Engineer: The target is a nucleotidyltransferase from Bacillaceae, possibly just one domain of it. The site is a helical stretch and a nearby loop, and the binder is a nanobody.

Target sequence: MKNNSVQQPNLASSDRNDILAYLKHIIKDELKENACNVYLFGSWARNEEKRTSDIDIAIDSKNILSEKCWVEISERIEESYLPYRVDIINLSNTSEAIKEKVMKEGILWKD

Starting nanobody: QVQLQESGGGSVQAGGSLRLSCVASGSIFRLFLMDWYRQAPGKQRELVAGISRNGYTKYGDFVKGRFTISRDNAKNTVYLQMDSLKPEDTAVYYCAALLILEDGDAEKYWGHGTQVTVSS

Predicted starting complex, target first:
């Protein structure tokens, strides 16, 4: 006789989706007046994140975003409810290896 | 449609305590953030405290440990326990809720406010 305890749905996946939706909201709100693409990539995009994994974000802007704009996004994330470190990169200013990684696995969040 | 109703405001002496409640009703599903804001006459509305669906909290700098936010998701209610009240805390306190959709779009809802008056 197999002991089947049907577990209640694991809230961890709900928590994951809440975290990503909130981060997406912050970024879209800060960049709403900018023509740019935003991608989630890295372990979170592959569904391989660990509790300590940073959330990796790439921004590809048609117009150069000011240094103030980059700082304001980072500050809003730091001051947010998010319990994760978020790494934000400028896709125009990164290695070809990273560009290829974003092309291969990136999930479009804003266009 | 989401409606927010605050309660628990009133008048107290400095050093006193109040507990505010905000009940969410309507087509609610699990609000992501439930926050308290306040607005004194002639001032801009400012964040007092907030709590996410997962229990993460944030407080305005002026709170300095005097207030505690909590949330009962089963009742769609957020509470603000306010201790060591000062005359500077006199304001209308508003409940706010943020629903965040999967695409990152958000819907924000406001309550009607409850008056807190702290006399010296």
């Amino acid at each position: 006789m197999k002991n089947n305890s049907v577990q209640q749905p694991n809230l961890a996946s709900s928590d994951r989706n809440d975290i990503l939706a909130y981060l997406k909201h912050i970024i879209k709100d800060e960049l709403k007046e900018n023509a740019c693409n935003v991608y989630l990539f890295g372990s979170w995009a592959r569904n391989e994140e660990k509790r300590t994994s940073d959330i990796d974000i790439a921004i590809d802007s048609k117009n150069i975003l000011s240094e103030k704009c980059w700082v304001e996004i980072s500050e809003r994330i730091e001051e947010s409810y998010l319990p994760y470190r978020v790494d934000i990169i400028n896709l125009s200013n990164t290695s070809e290896a990273i560009k290829e990684k974003v092309m291969k696995e990136g999930i479009l969040w804003k266009d | 449609q989401v409606q927010l109703q605050e309660s628990g405001g009133g008048s107290v002496q400095a050093g006193g305590s109040l507990r505010l409640s905000c009940v969410a009703s309507g087509s609610i599903f699990r609000l992501f953030l439930m926050d308290w804001y306040r607005q004194a006459p002639g001032k801009q509305r400012e964040l007092v405290a907030g709590i996410s669906r997962n229990g993460y909290t944030k407080y305005g700098d002026f709170v300095k440990g005097r207030f505690t936010i909590s949330r009962d998701n089963a009742k769609n209610t957020v509470y603000l326990q306010m201790d060591s009240l000062k005359p500077e805390d006199t304001a209308v306190y508003y409940c706010a809720a943020l629903l965040i959709l999967e695409d990152g779009d958000a819907e924000k809802y406001w309550g009607h406010g409850t008056q807190v008056t702290v006399s010296s």

Analyst: Numbering is sequential along each chain, with no antibody scheme. Nothing here is measured: structures and binding effects are all computational predictions. Broadly, the binder's CDR3 lies along the target helix from Ala21 to Lys28, while CDR1 and CDR2 meet target Asp18 and the loop around Tyr81. Each candidate is compared with the template, the best design so far.

Engineer: What does Ala106Pro do in CDR3?

Analyst: It ranks far worse. Ala106 rests against target His25, and with proline no reliable binding arrangement emerges. The ring may restrict the backbone in a way this loop cannot accommodate.

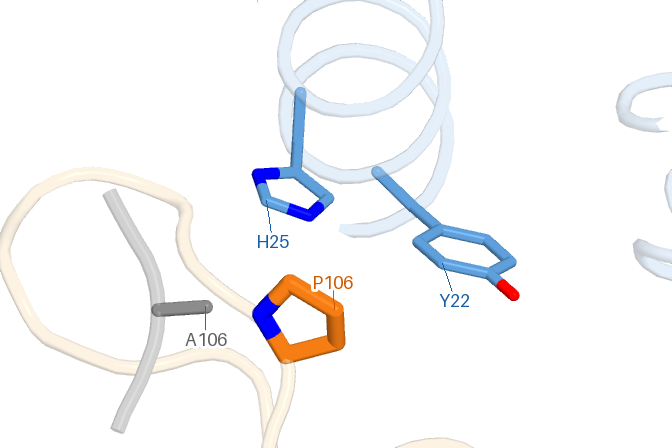
Ala106Pro near target Tyr22 and His25, with the old side chain gray, the new one orange and target residues blue. In every panel, a dashed line is a polar contact in that particular model; only those that persist from model to model count as bonds in the text.

Engineer: And Gly104Ala, in the same loop?

Analyst: That ranks worse. The glycine backbone hydrogen-bonds to target His25, whereas the alanine version has no dependable placement. Even a methyl group may crowd the helix or disfavor the loop's turn.

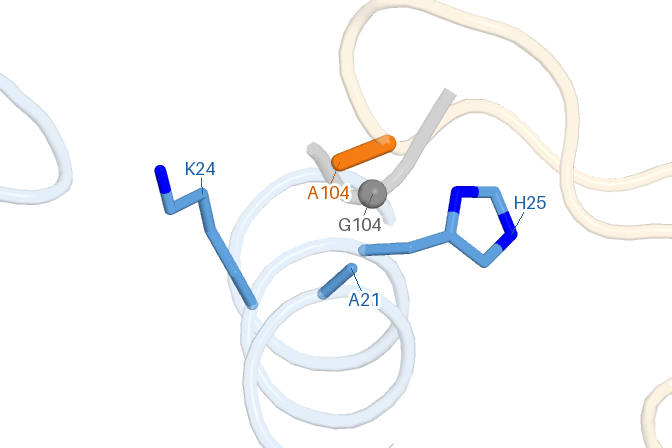
Gly104Ala beside target Ala21, Lys24 and His25.

Engineer: What about Gly50Pro/Leu101Ile/Gly104Pro?

Analyst: The combination is predicted to be very damaging. In the template, CDR2's Gly50 grazes target Tyr81, Leu101 grazes target Ala21, and Gly104 bonds to His25. The candidate's position is uncertain. Two new prolines could strain the backbone, but no single change can be blamed.

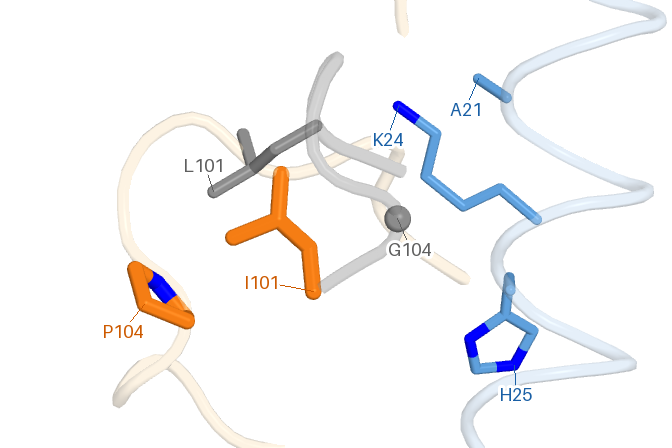
Gly104Pro and Leu101Ile laid onto the template's pose, with target Ala21, Lys24 and His25.

Engineer: How does Ile100Ser fare in CDR3?

Analyst: It ranks much worse. Ile100 lies against target Ala21, Tyr22 and His25, and serine yields no trustworthy complex. A small polar group probably cannot cover that largely nonpolar patch.

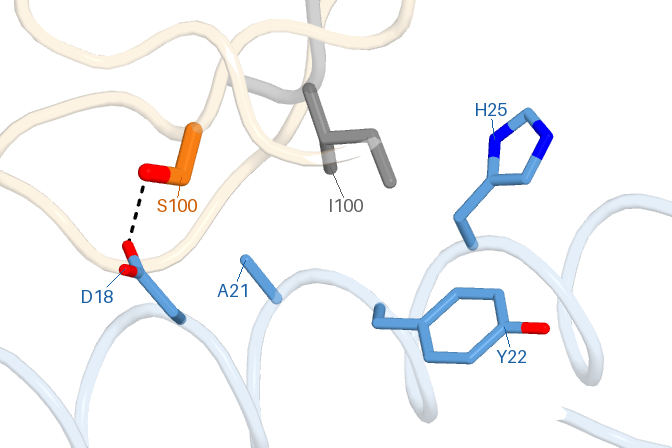
Ile100Ser with target Asp18, Ala21, Tyr22 and His25.

Engineer: And Ile100Trp?

Analyst: This too ranks far worse, with no convincing fit. Tryptophan is hydrophobic, but its broad rings may be too large for the space isoleucine fills against the helix.

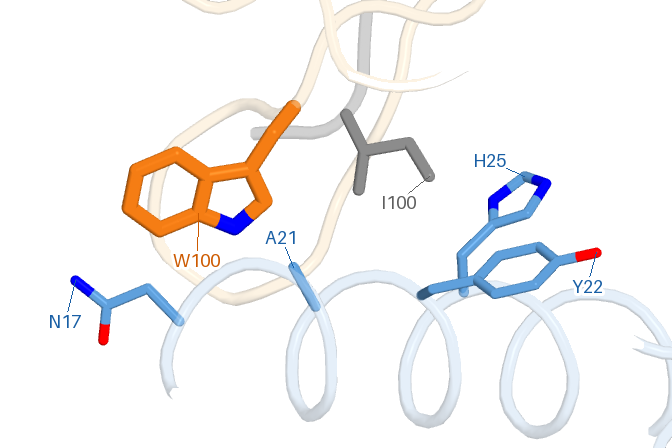
Ile100Trp with target Asn17, Ala21, Tyr22 and His25.

Engineer: What happens with Arg53Ser in CDR2?

Analyst: It is predicted to be advantageous and becomes the template. Arg53 forms a salt bridge with target Asp18, which serine only brushes, so the contacts don't explain the gain. Possibly the bridge does not repay the cost of immobilizing a long, well-hydrated side chain.

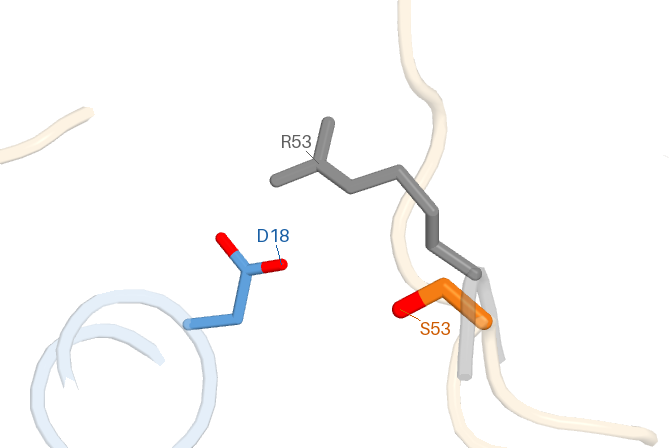
Arg53Ser beside target Asp18.

Engineer: What does Gly104Asp do?

Analyst: It ranks worse. Aspartate leans on target Ala21 in place of glycine's bond to His25. Binder Glu102 and Asp103 also lose their backbone bonds to target Lys24 and Lys28, although binder Leu98 and Ile100 gain packing. As with alanine, a side chain here seems to disturb how the loop sits.

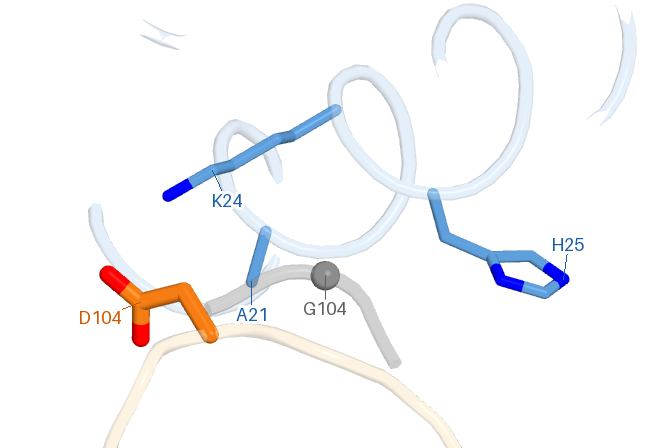
Gly104Asp with target Ala21, Lys24 and His25.

Engineer: And Ser52Thr/Tyr56Ile, both in CDR2?

Analyst: The pair ranks better and is carried forward. Threonine's extra methyl may help it sit against target Tyr81, which serine hardly reaches. Ile56 gives up tyrosine's packing on target Pro83 and only skims Tyr81. The binder shifts, bringing its Leu98 onto target Tyr22 and Ile100 from Tyr22 toward Asp18, and losing the bonds from its Asn54 and Glu102 to target Asp15 and Lys24. Neither change can take the credit alone.

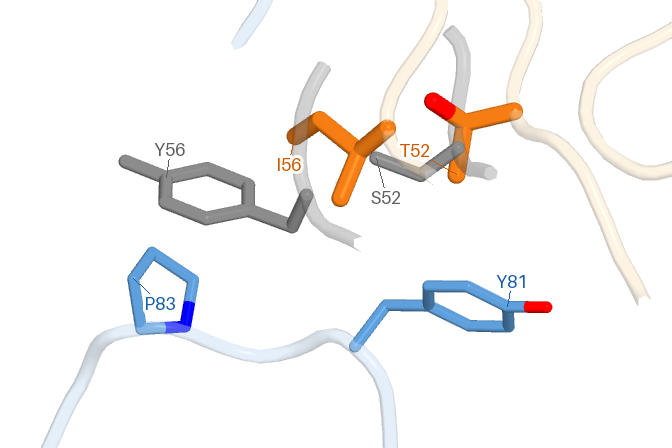
Tyr56Ile and Ser52Thr near target Tyr81 and Pro83.

Engineer: How about Thr52Leu/Asp105Ser?

Analyst: Together they are predicted to be damaging. Leu52 keeps target Tyr81 and reaches target Leu11, but Ser105 in CDR3 loses aspartate's salt bridges to target Lys24 and Lys28. Binder Ile100 also leaves target Asp18 and Ala21. The new packing may not make up for a looser hold on the helix.

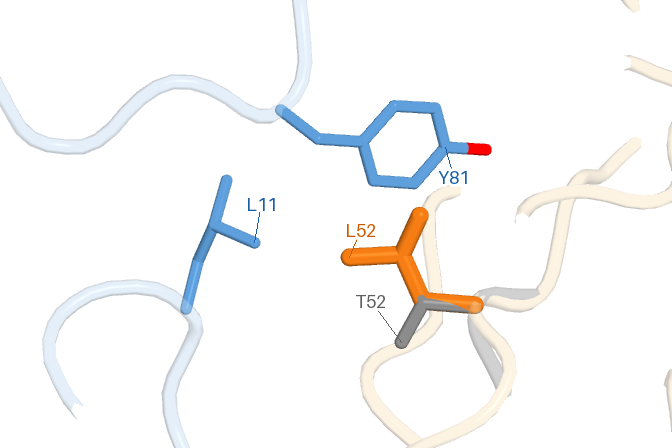
Thr52Leu with target Leu11 and Tyr81, the old binder laid onto the new pose.

Engineer: What comes of Leu33Asn/Asp105Gly?

Analyst: It ranks far worse, and its docking is unresolved. Leu33 in CDR1 offers target Tyr81 a nonpolar surface that asparagine would replace poorly, and glycine removes the charge that pairs with the target lysines. Either could matter.

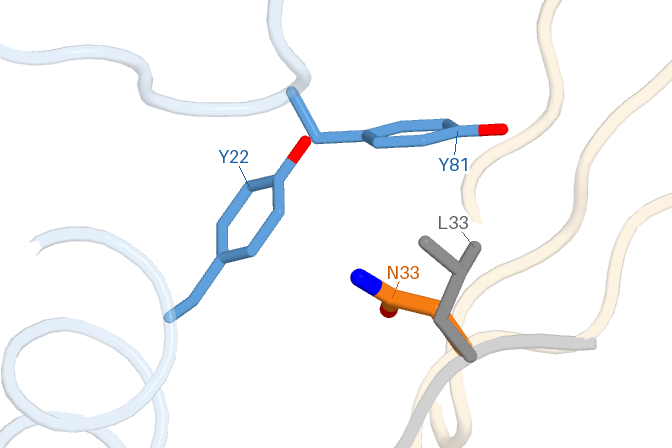
Leu33Asn laid onto the template's pose, with target Tyr22 and Tyr81.

Engineer: And Ile28Pro in the binder's CDR1?

Analyst: This one ranks worse. Neither residue makes lasting contact with the target, yet the binder moves. Its Ile56 gains target Pro83, Ile100 regains Tyr22 and Glu102 bonds to Lys24 again, while Leu98 leaves Tyr22 and His25, and Ile100 leaves Asp18. The effect is presumably indirect, through CDR1's shape.

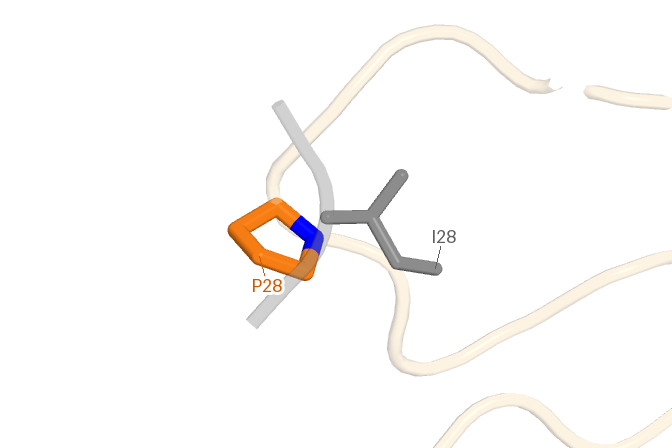
Ile28Pro, with no target residue close enough to be drawn.

Engineer: What about Phe29Lys/Leu101Tyr/Asp103Ser?

Analyst: The trio ranks better and becomes the template. Binder position 29 stays clear of the target. In CDR3, Tyr101 lightly touches target Ala21 and the Ser103 backbone bonds to target Lys28, where neither predecessor holds a contact. The other gains and losses match those of Ile28Pro, so they cannot alone explain the improvement. The added bond may help, but the changes are not separated.

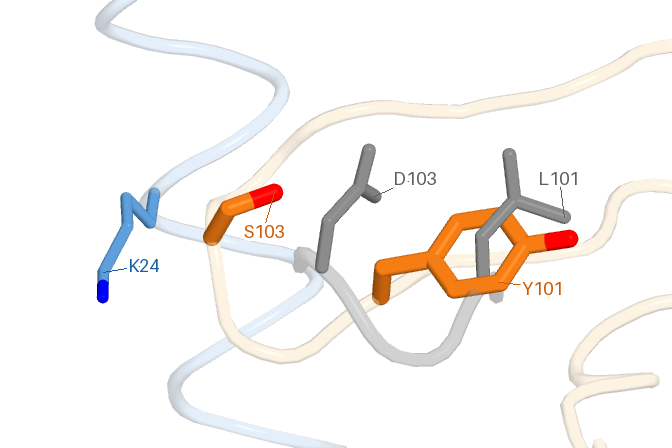
Asp103Ser and Leu101Tyr near target Lys24, the old binder laid onto the new pose.

Engineer: How does Gly50Arg/Lys58Val/Ile100Tyr compare?

Analyst: It is predicted to be severely damaging, with no credible complex. Arginine adds bulk beside target Tyr81. Valine cannot reproduce the hydrogen bond from CDR2's Lys58 to the target's Glu79 backbone, and may miss its packing on Tyr81. Tyr100 could crowd target Ala21 and Tyr22, as suspected for tryptophan.

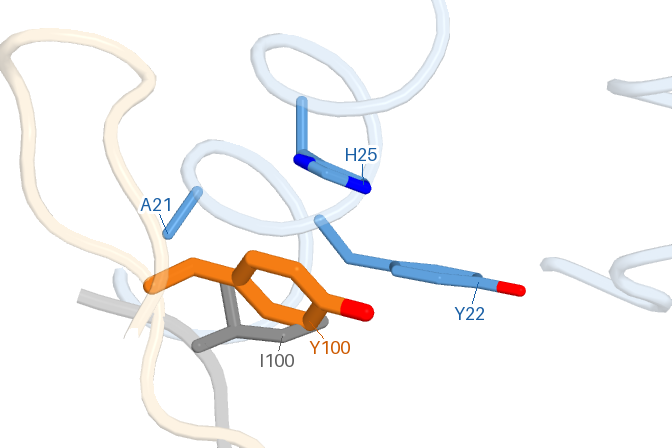
Ile100Tyr with target Ala21, Tyr22 and His25.

Engineer: And Leu33Tyr/Asp35Val/Lys58Ile?

Analyst: That candidate ranks much worse and cannot be placed with confidence. All three original residues meet target Tyr81, though Asp35 in CDR1 does so only faintly. Adding bulk and removing polar groups together may spoil the fit around that ring and lose the Glu79 bond.

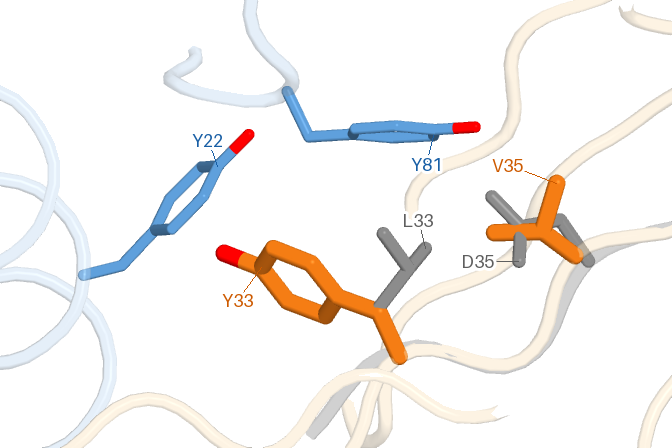
Leu33Tyr and Asp35Val laid onto the template's pose, with target Tyr22 and Tyr81.

Engineer: What does Phe32Leu/Ser103Asp do?

Analyst: It ranks far worse. Phe32 in CDR1 lies against target Asp18 and Tyr22; leucine keeps Asp18 but trades Tyr22 for Ala21. The binder shifts, and its positions 102 to 104 lose their backbone bonds to the helix, despite new Leu98 packing and a bridge from Asp105 to target Lys24. Earlier templates accommodate Asp103, which casts suspicion on losing the aromatic ring without proving it.

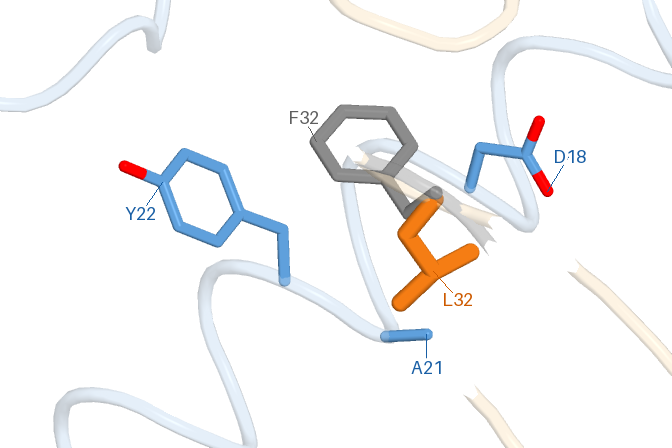
Phe32Leu with target Asp18, Ala21 and Tyr22, the old binder laid onto the new pose.

Engineer: And Ile100Val?

Analyst: It is predicted to be tolerated, ranking about the same, so the template stays. Valine keeps target Ala21 but loses Tyr22, which binder Leu98 picks up. Binder Lys58 exchanges its Glu79 bond for packing on target Ser80. Unlike serine or tryptophan, valine preserves a compact, branched, nonpolar shape, which probably suffices.

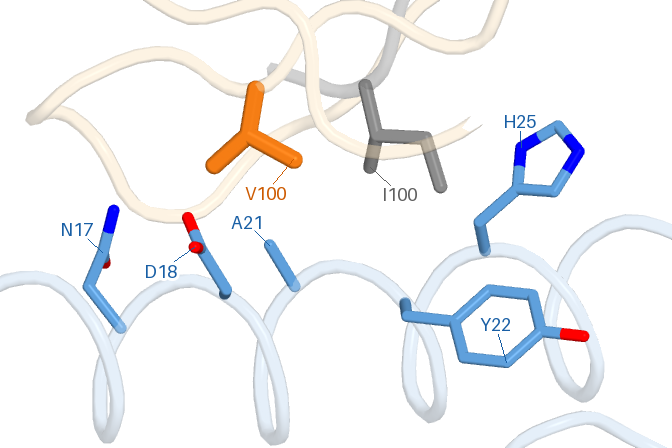
Ile100Val with target Asn17, Asp18, Ala21, Tyr22 and His25.

Engineer: What about Asp35Tyr/Leu98Ser/Gly104Gln?

Analyst: Those are predicted to be highly damaging, leaving the binding arrangement in doubt. Asp35 and CDR3's Leu98 have only glancing contact with target Tyr81 and Tyr22, respectively, while Gly104 bonds to His25. Replacing that glycine is a plausible cause, given alanine and aspartate, but the other changes may contribute.

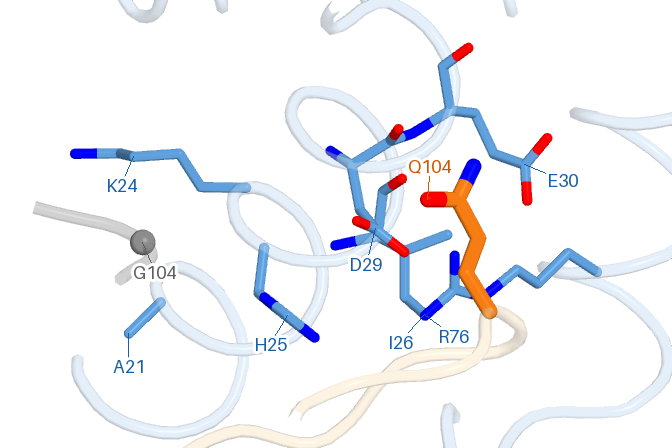
Gly104Gln laid onto the template's pose, with nearby target residues including Ala21, Lys24 and His25.

Engineer: Which design is best overall?

Analyst: The one carrying Phe29Lys/Ser52Thr/Arg53Ser/Tyr56Ile/Leu101Tyr/Asp103Ser. It ranks far better than the start and has a confidently predicted interface, though real binding is unknown.

Its sequence: QVQLQESGGGSVQAGGSLRLSCVASGSIKRLFLMDWYRQAPGKQRELVAGITSNGITKYGDFVKGRFTISRDNAKNTVYLQMDSLKPEDTAVYYCAALLIYESGDAEKYWGHGTQVTVSS

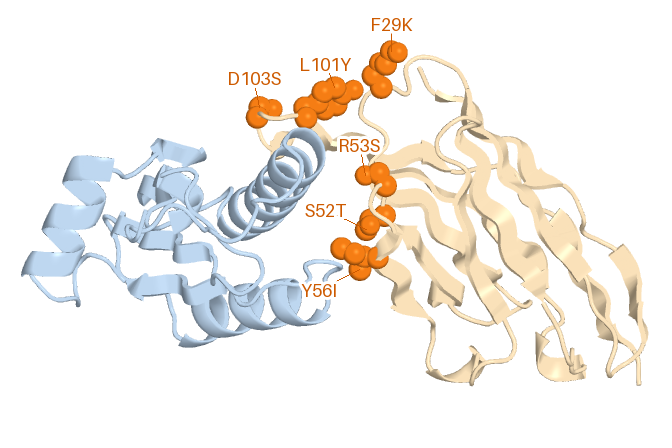
The final complex, with the target pale blue, the binder pale orange and side chains that differ from the start as orange spheres.

Engineer: So what does this target want from a binder?

Analyst: Along the helix, the predictions favor a compact, branched hydrophobic residue at binder position 100, either isoleucine or valine, against target Ala21. Aromatic Phe32 covers target Asp18 and Tyr22, and small Ala106 meets target His25. The backbone of binder Glu102, Ser103 and Gly104 bonds to target Lys24, Lys28 and His25, respectively, with glycine preferred at 104. Small serine is favored over arginine at binder position 53.

Around target Tyr81, the predictions favor packing from binder Leu33, Thr52, Ile56 and Lys58, with Ile56 also reaching Pro83 and the lysine bonding to the Glu79 backbone. These preferences, like that for Phe32, rest on combined changes and are less certain.

They argue against a side chain at binder position 104, a small polar or bulky aromatic residue at 100, and proline at 28 or 106. Removing Asp105 also warrants caution, since both combinations that do so rank worse.